# A minibinder for sulfurtransferase complex subunit TusC

Target, TusC: MDNQTQTKKQSISLIARRAPYGSGAARQTLDIAFAAAVFERPLNYIFLGDGVYQLLSKQAPEAIKNKPHGAALETLELYGIDEVYVHRNSLLQRALSEDELVCKVTLIDDCTLKELVAESIHVINL

Starting binder: SIDDEFRGHNYVTSKQATEGLNMLKKMIKKEAEMRKEGKSYEEIYEYFSKEKERLEKEGKISPFGKFLMEEYLKKLAELAKEE

A model of the two together, with the target as the first chain:
């Protein structure tokens, strides 16, 4: 049996650290997801710190006319990205629960977060 | 905290990501233009291979930008084989 096999491509990790403001972060996220999909690389979308606020359904006011970050996440599902990671302590420190988030997430602790980052060929801070 | 640990693990800055992604968009647009001109994927591959070499010699490409160009060149090579 040939063991050189299908080599899984290293992932790209996106770390969303900042609260939502305007359309810039959402656009950058979509652009990166597009690139990952085109290149068929796994994408780890990770919310950390104030970035967890991007996952709340009521964050983007209608008056701004920008799509909410939650709508951007729904678009990621169309690119085959159906799992987002949320740092558990970041939620707890902000008195948020998983039930308040716009999509299904995988809660991760510090150890798992370090592993995801260490496995990635590039880590992009948004 | 873990958040503090990642402040120093900034492998790709937001600026580098923006610059690289803008470059990728321009490459995709240029590919479409070259295809309308009747260029083969092999010709497009050679065009961007030379562009990558130029940017590297001039020091005008970040490691993330280089990564994106290399991935794009692999995609073009696959398309050229299908022609």
């Amino acid at each position: 049996m040939d063991n050189q096999t299908q080599t899984k491509k290293q992932s790209i990790s996106l770390i969303a650290r900042r609260a939502p403001y305007g359309s810039g972060a959402a656009r950058q996220t979509l652009d990166i997801a597009f690139a990952a999909a085109v290149f068929e690389r796994p994408l780890n979308y990770i919310f950390l710190g104030d970035g967890v606020y991007q996952l709340l359904s009521k964050q983007a006011p209608e008056a701004i006319k920008n799509k909410p970050h939650g709508a951007a996440l729904e678009t990621l599902e169309l690119y085959g990205i159906d799992e987002v990671y949320v740092h558990r302590n970041s939620l707890l420190q902000r008195a948020l629960s998983e039930d308040e988030l716009v999509c299904k997430v995988t809660l991760i602790d510090d150890c798992t977060l370090k592993e995801l980052v260490a496995e990635s060929i590039h880590v992009i801070n948004l | 905290s873990i958040d503090d640990e990642f402040r120093g693990h900034n492998y790709v800055t937001s600026k580098q990501a923006t610059e690289g992604l803008n470059m990728l968009k321009k490459m995709i647009k240029k590919e479409a233009e070259m295809r309308k001109e009747g260029k083969s994927y092999e010709e497009i591959y050679e065009y961007f291979s030379k562009e990558k070499e130029r940017l590297e010699k001039e020091g005008k490409i970040s490691p993330f930008g280089k990564f994106l160009m290399e991935e794009y060149l692999k995609k073009l090579a696959e398309l050229a084989k299908e022609e």

Every structure and every change in binding described here is a computational prediction, unconfirmed by measurement.

## The helical contacts

Q: With leucine in place of the binder's Phe64, which way does predicted binding move?

A: It hardly moves. In helix 4, phenylalanine rests against target His122 and Ile124, whereas leucine only grazes target Ile32 and Ile124. A smaller hydrophobic side chain seems tolerable here. The starting design remains the incumbent, the best so far, on which each new design is built.

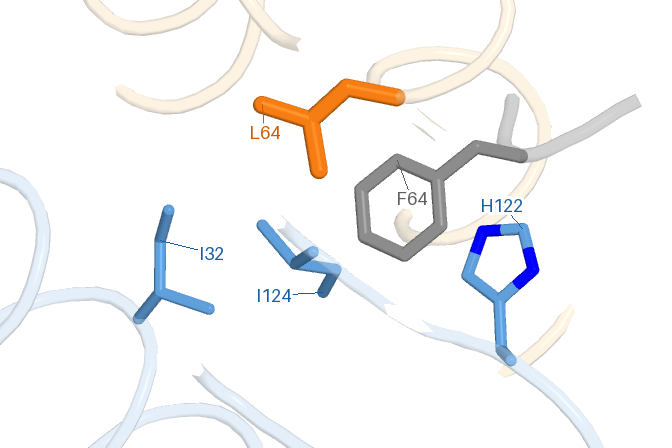
Leucine in place of Phe64 near target Ile32, His122 and Ile124, with the old side chain gray, the new one orange and target residues blue. Each close-up shows one of several predicted models, with close polar atoms joined by dashes; the text goes by what most predictions agree on, which may be fewer bonds.

Q: What is the computed verdict on alanine in place of Phe6 together with lysine in place of Leu24?

A: Unfavorable: weaker predicted binding. In the incumbent, Phe6 of helix 1 lies against target Leu113, Lys114 and Val117, and Leu24 of helix 2 meets target Phe39. Both mutations plausibly sacrifice hydrophobic contact, but this design cannot be placed reliably on the target, and neither can be singled out.

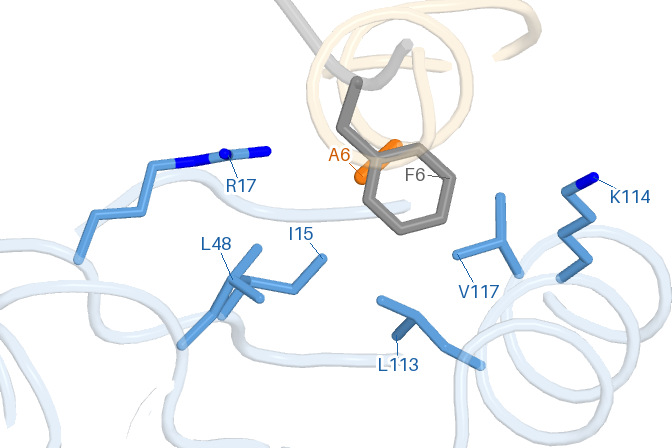
Alanine in place of Phe6, with target residues including Leu113, Lys114 and Val117.

Q: Does leucine in place of Phe64, plus aspartate in place of Glu71, weaken or strengthen the modelled association?

A: It weakens it greatly, and no trustworthy modelled complex emerges. Glu71, in helix 4, ordinarily touches target Phe39 and forms a salt bridge with target Arg41. Since the leucine alone is neutral, suspicion falls on the shorter acid, or on the combination.

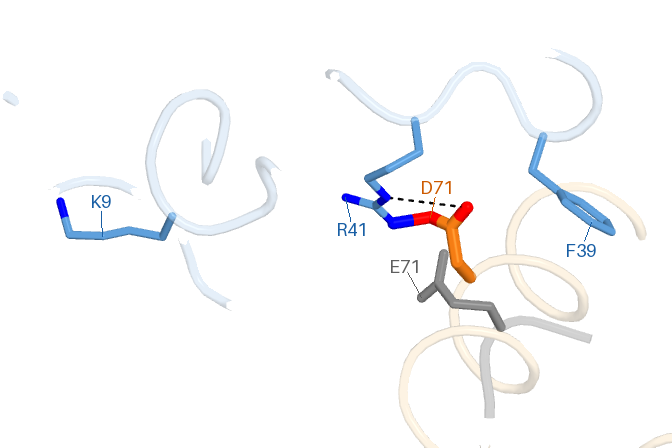
Aspartate in place of Glu71, with target Lys9, Phe39 and Arg41.

Q: Is proline in place of Asp3 predicted to help, hurt or be neutral?

A: Neutral, so the aspartate stays. Proline gives up helix 1's salt bridge to target Arg17 and a contact with target Leu48, while binder Ile2 also loses its packing. The contacts do not explain why this costs so little.

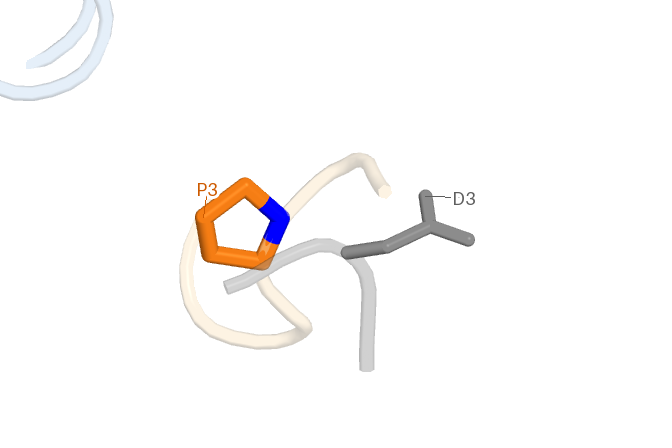
Proline in place of Asp3, with the old binder overlaid on the new pose.

Q: Should we expect glutamate in place of Lys74 to improve or worsen binding?

A: It improves predicted binding, and this design becomes the incumbent. Neither side chain at this helix 4 position touches the target steadily, so direct contacts offer no explanation. The reversed charge may suit the basic target residues in this region, Lys9 and Arg41.

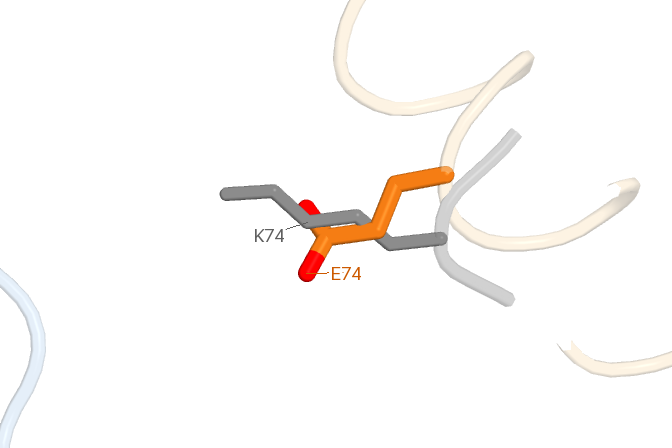
Glutamate in place of Lys74, with no target residue near enough to draw.

## Helix 1 and the adjoining loop

Q: In which direction do serine in place of Phe6 and isoleucine in place of His9 take computed binding?

A: In neither, and the incumbent stands. Serine abandons target Leu113 and Val117, while isoleucine in the loop settles onto target Val117 and Ala118, which histidine only brushes. One hydrophobic contact may compensate for the other, though salt bridges elsewhere change too.

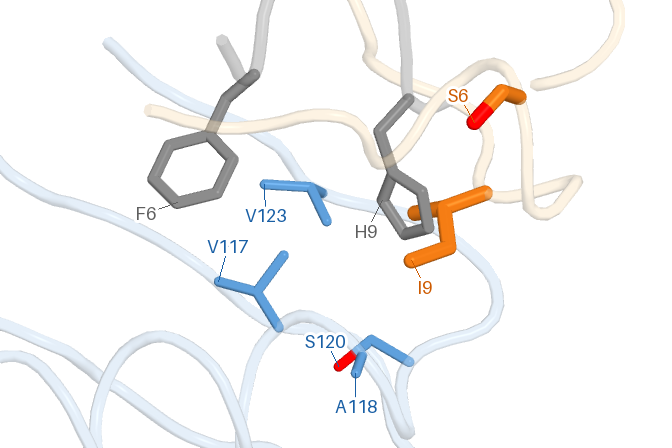
Isoleucine in place of His9 and serine in place of Phe6 near target Val117 and Ala118, with the old binder overlaid on the new pose.

Q: What is the verdict on leucine in place of Phe6 with phenylalanine in place of Tyr11?

A: Favorable: predicted binding is stronger, and both mutations carry forward. Leucine preserves the contacts with target Leu113 and Val117. Where tyrosine leans on target Asn125, phenylalanine also reaches target Val117 and Val123. Dropping the hydroxyl may suit this nonpolar patch, but the credit belongs to the pair.

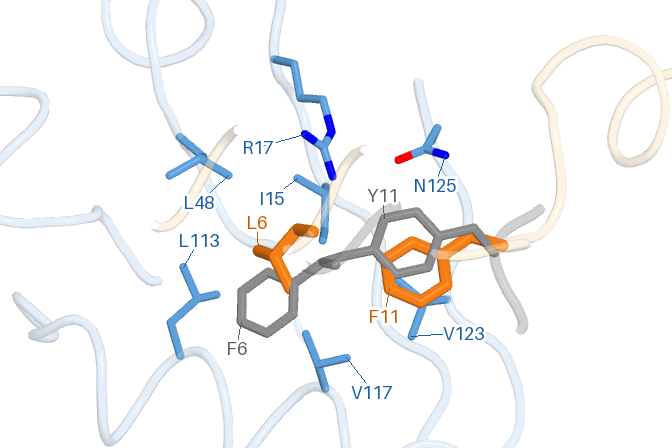
Leucine in place of Phe6 and phenylalanine in place of Tyr11, near target Leu113, Val117, Val123 and Asn125.

Q: Do leucine in place of Phe11 and arginine in place of Tyr72 strengthen or weaken the association?

A: They are predicted to weaken it. Leucine keeps target Val123 and Asn125 but loses Val117. In helix 4, tyrosine's contact with target Phe39 gives way to arginine's faint touch on target Val38. Losing either ring could be responsible.

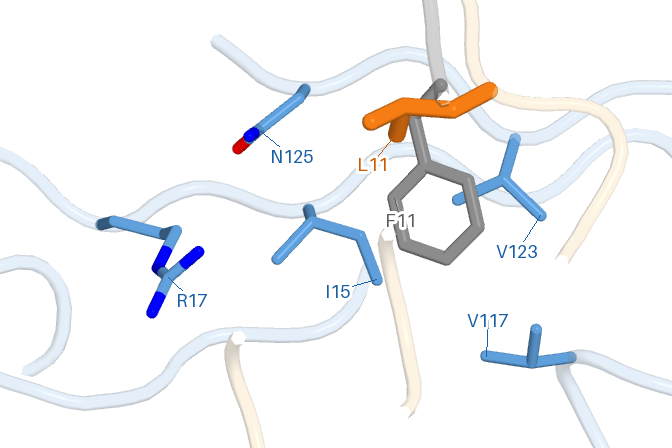
Leucine in place of Phe11 in the double mutant, near target Val117, Val123 and Asn125.

Q: How would you rate leucine in place of Phe11 alone: helpful, harmful or neutral?

A: Harmful to predicted binding, so Phe11 stays. Of target Val117, Val123 and Asn125, leucine retains only Val123, and binder Leu6 slips off target Leu113. The broad ring apparently spans this patch better than a branched chain.

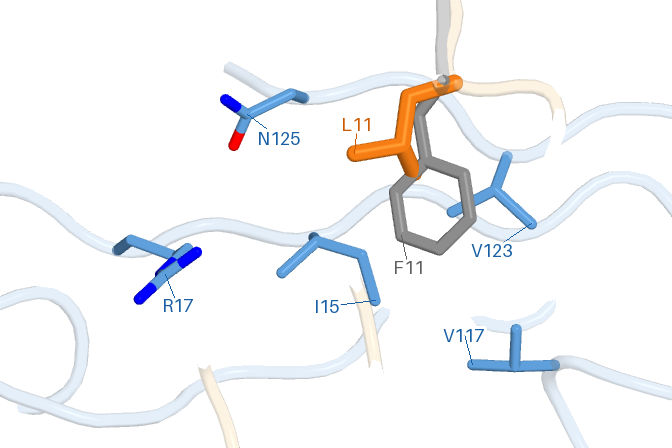
Leucine in place of Phe11 alone, near target Val117, Val123 and Asn125.

## Polar and nonpolar contacts along the helices

Q: Do histidine in place of Ser14 and arginine in place of Phe64 improve or worsen binding?

A: They worsen it sharply in the prediction, and the binder shifts position. In helix 2, histidine still hydrogen-bonds to target Gln28, as serine does. Arginine loses target Ile124 and scarcely reaches His122. A charge on that largely nonpolar surface is a plausible culprit, although the two mutations are not separated.

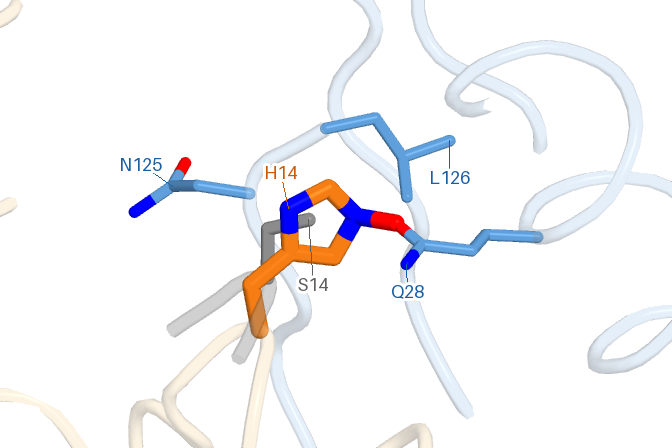
Histidine in place of Ser14, with target Gln28, Asn125 and Leu126.

Q: With isoleucine in place of Arg7, does predicted binding go up or down?

A: Down. Arg7 in helix 1 sits near target Arg17, which isoleucine merely skims. Removing a like-charge pairing might seem attractive, so the contacts leave this loss unexplained.

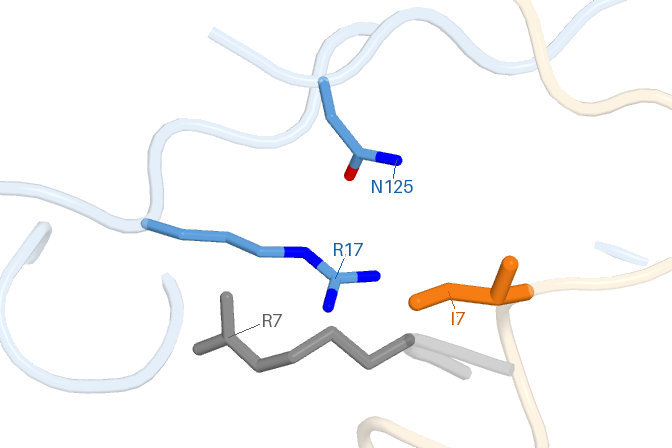
Isoleucine in place of Arg7 near target Arg17 and Asn125, with the old binder overlaid on the new pose.

Q: What verdict does alanine in place of Leu24 receive?

A: Unfavorable: much weaker predicted binding. Alanine still meets target Phe39, which gains a contact from binder Leu68 and loses one from binder Lys75. A methyl group probably covers the ring far less well than leucine does.

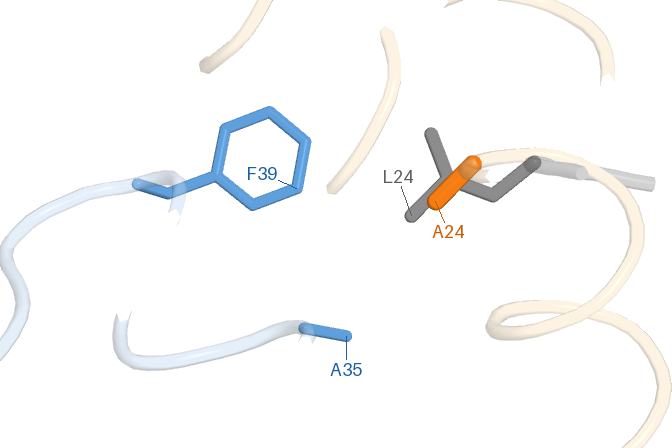
Alanine in place of Leu24, with target Ala35 and Phe39.

Q: Does aspartate in place of Glu71, by itself, weaken or strengthen the association?

A: It greatly weakens the modelled association. Glutamate bridges to both target Lys9 and Arg41. Aspartate keeps target Arg41 and Phe39 but loses Lys9, which pairs with binder Glu74 instead. Since the charge is unchanged, glutamate's extra reach seems to matter, consistent with the earlier double mutant.

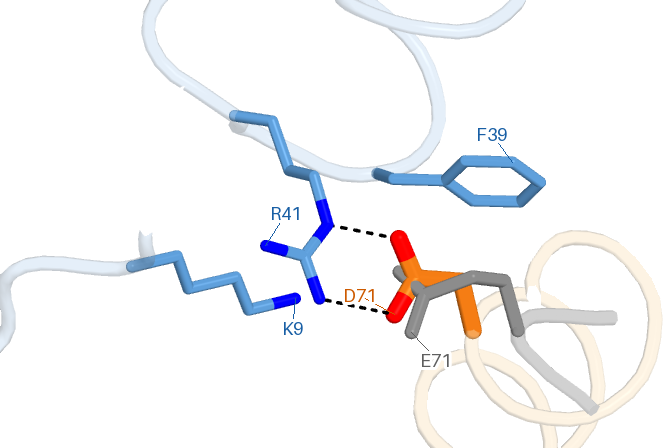
Aspartate in place of Glu71 alone, with target Lys9, Phe39 and Arg41.

Q: Is glutamine in place of Asp3 expected to help, hurt or do nothing?

A: It is expected to hurt. Glutamine touches target Leu48 but forfeits the salt bridge and backbone hydrogen bond to target Arg17. Proline loses that bridge harmlessly in an earlier background, so charge alone is an incomplete explanation. A lost backbone bond between binder Val12 and target Asn125 may contribute.

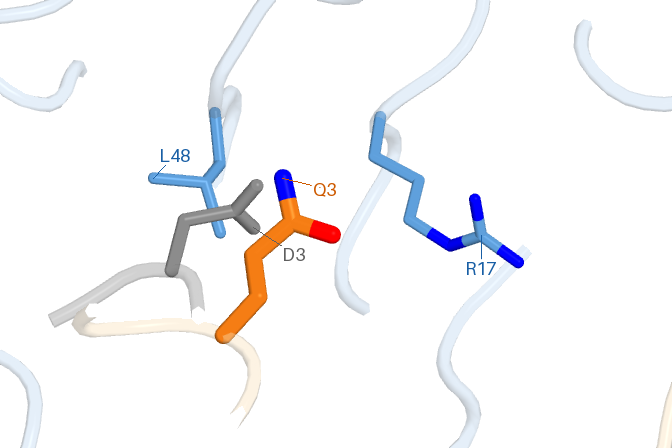
Glutamine in place of Asp3, with target Arg17 and Leu48.

## Around the target's C-terminal strand

Q: Which way does alanine in place of Val12 send computed binding?

A: Upward, making this design the incumbent. Valine lies along target His122, Val123 and Ile124, with backbone bonds to Val123 and Asn125, while alanine only brushes target Leu126. Yet binder Leu6 gains target Ile15, binder His9 gains target Val123, and binder Asn10 hydrogen-bonds to the backbone of target Asn125. The smaller residue may let the loop settle more favorably.

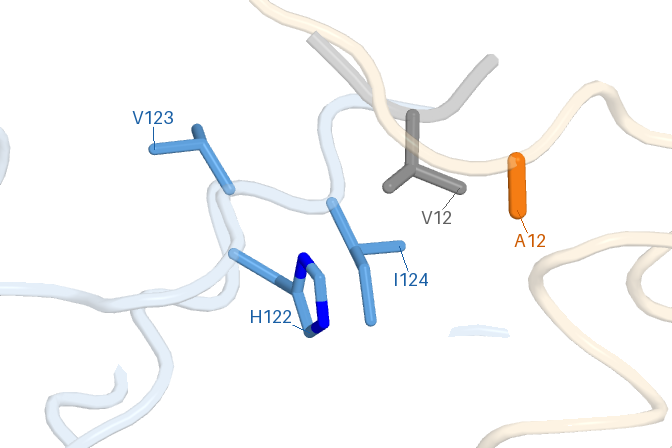
Alanine in place of Val12, with target His122, Val123 and Ile124.

Q: What is the verdict on asparagine in place of Phe64?

A: Unfavorable: predicted binding is far weaker. The incumbent's phenylalanine covers target Ile32 and Ile124, and asparagine leaves both to hydrogen-bond with target His122. With leucine tolerated and the arginine design faring poorly, this position appears to need hydrophobicity more than a ring.

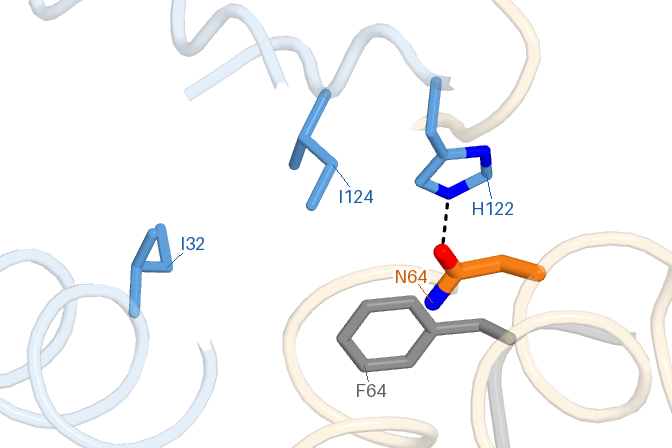
Asparagine in place of Phe64, with target Ile32, His122 and Ile124.

## The whole interface

The best design overall is: SIDDELRGHNFATSKQATEGLNMLKKMIKKEAEMRKEGKSYEEIYEYFSKEKERLEKEGKISPFGKFLMEEYLEKLAELAKEE

It carries leucine in place of Phe6, phenylalanine in place of Tyr11, alanine in place of Val12 and glutamate in place of Lys74, and is predicted to bind far better than the start.

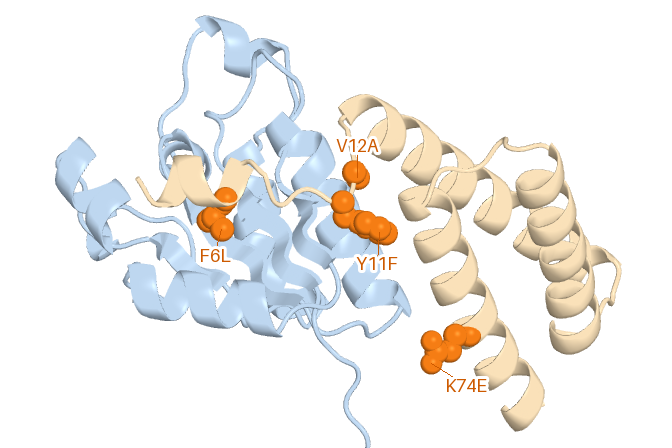
The final complex, with the target pale blue, the binder pale orange and side chains that differ from the start as orange spheres.

The predictions favor hydrophobic coverage of TusC: binder Leu24 on target Phe39, a sizeable nonpolar residue at binder position 64 over target Ile32 and Ile124, and binder Leu6 against target Leu113 and Val117. In the binder's loop, they favor aromatic Phe11 beside a small residue at position 12. In helix 4, they favor glutamates at 71 and 74, facing target Arg41 and Lys9.

They argue most strongly against shrinking binder Leu24, shortening Glu71 or making position 64 polar. Leucine at binder position 11, isoleucine at 7 and glutamine at 3 are also predicted to weaken binding.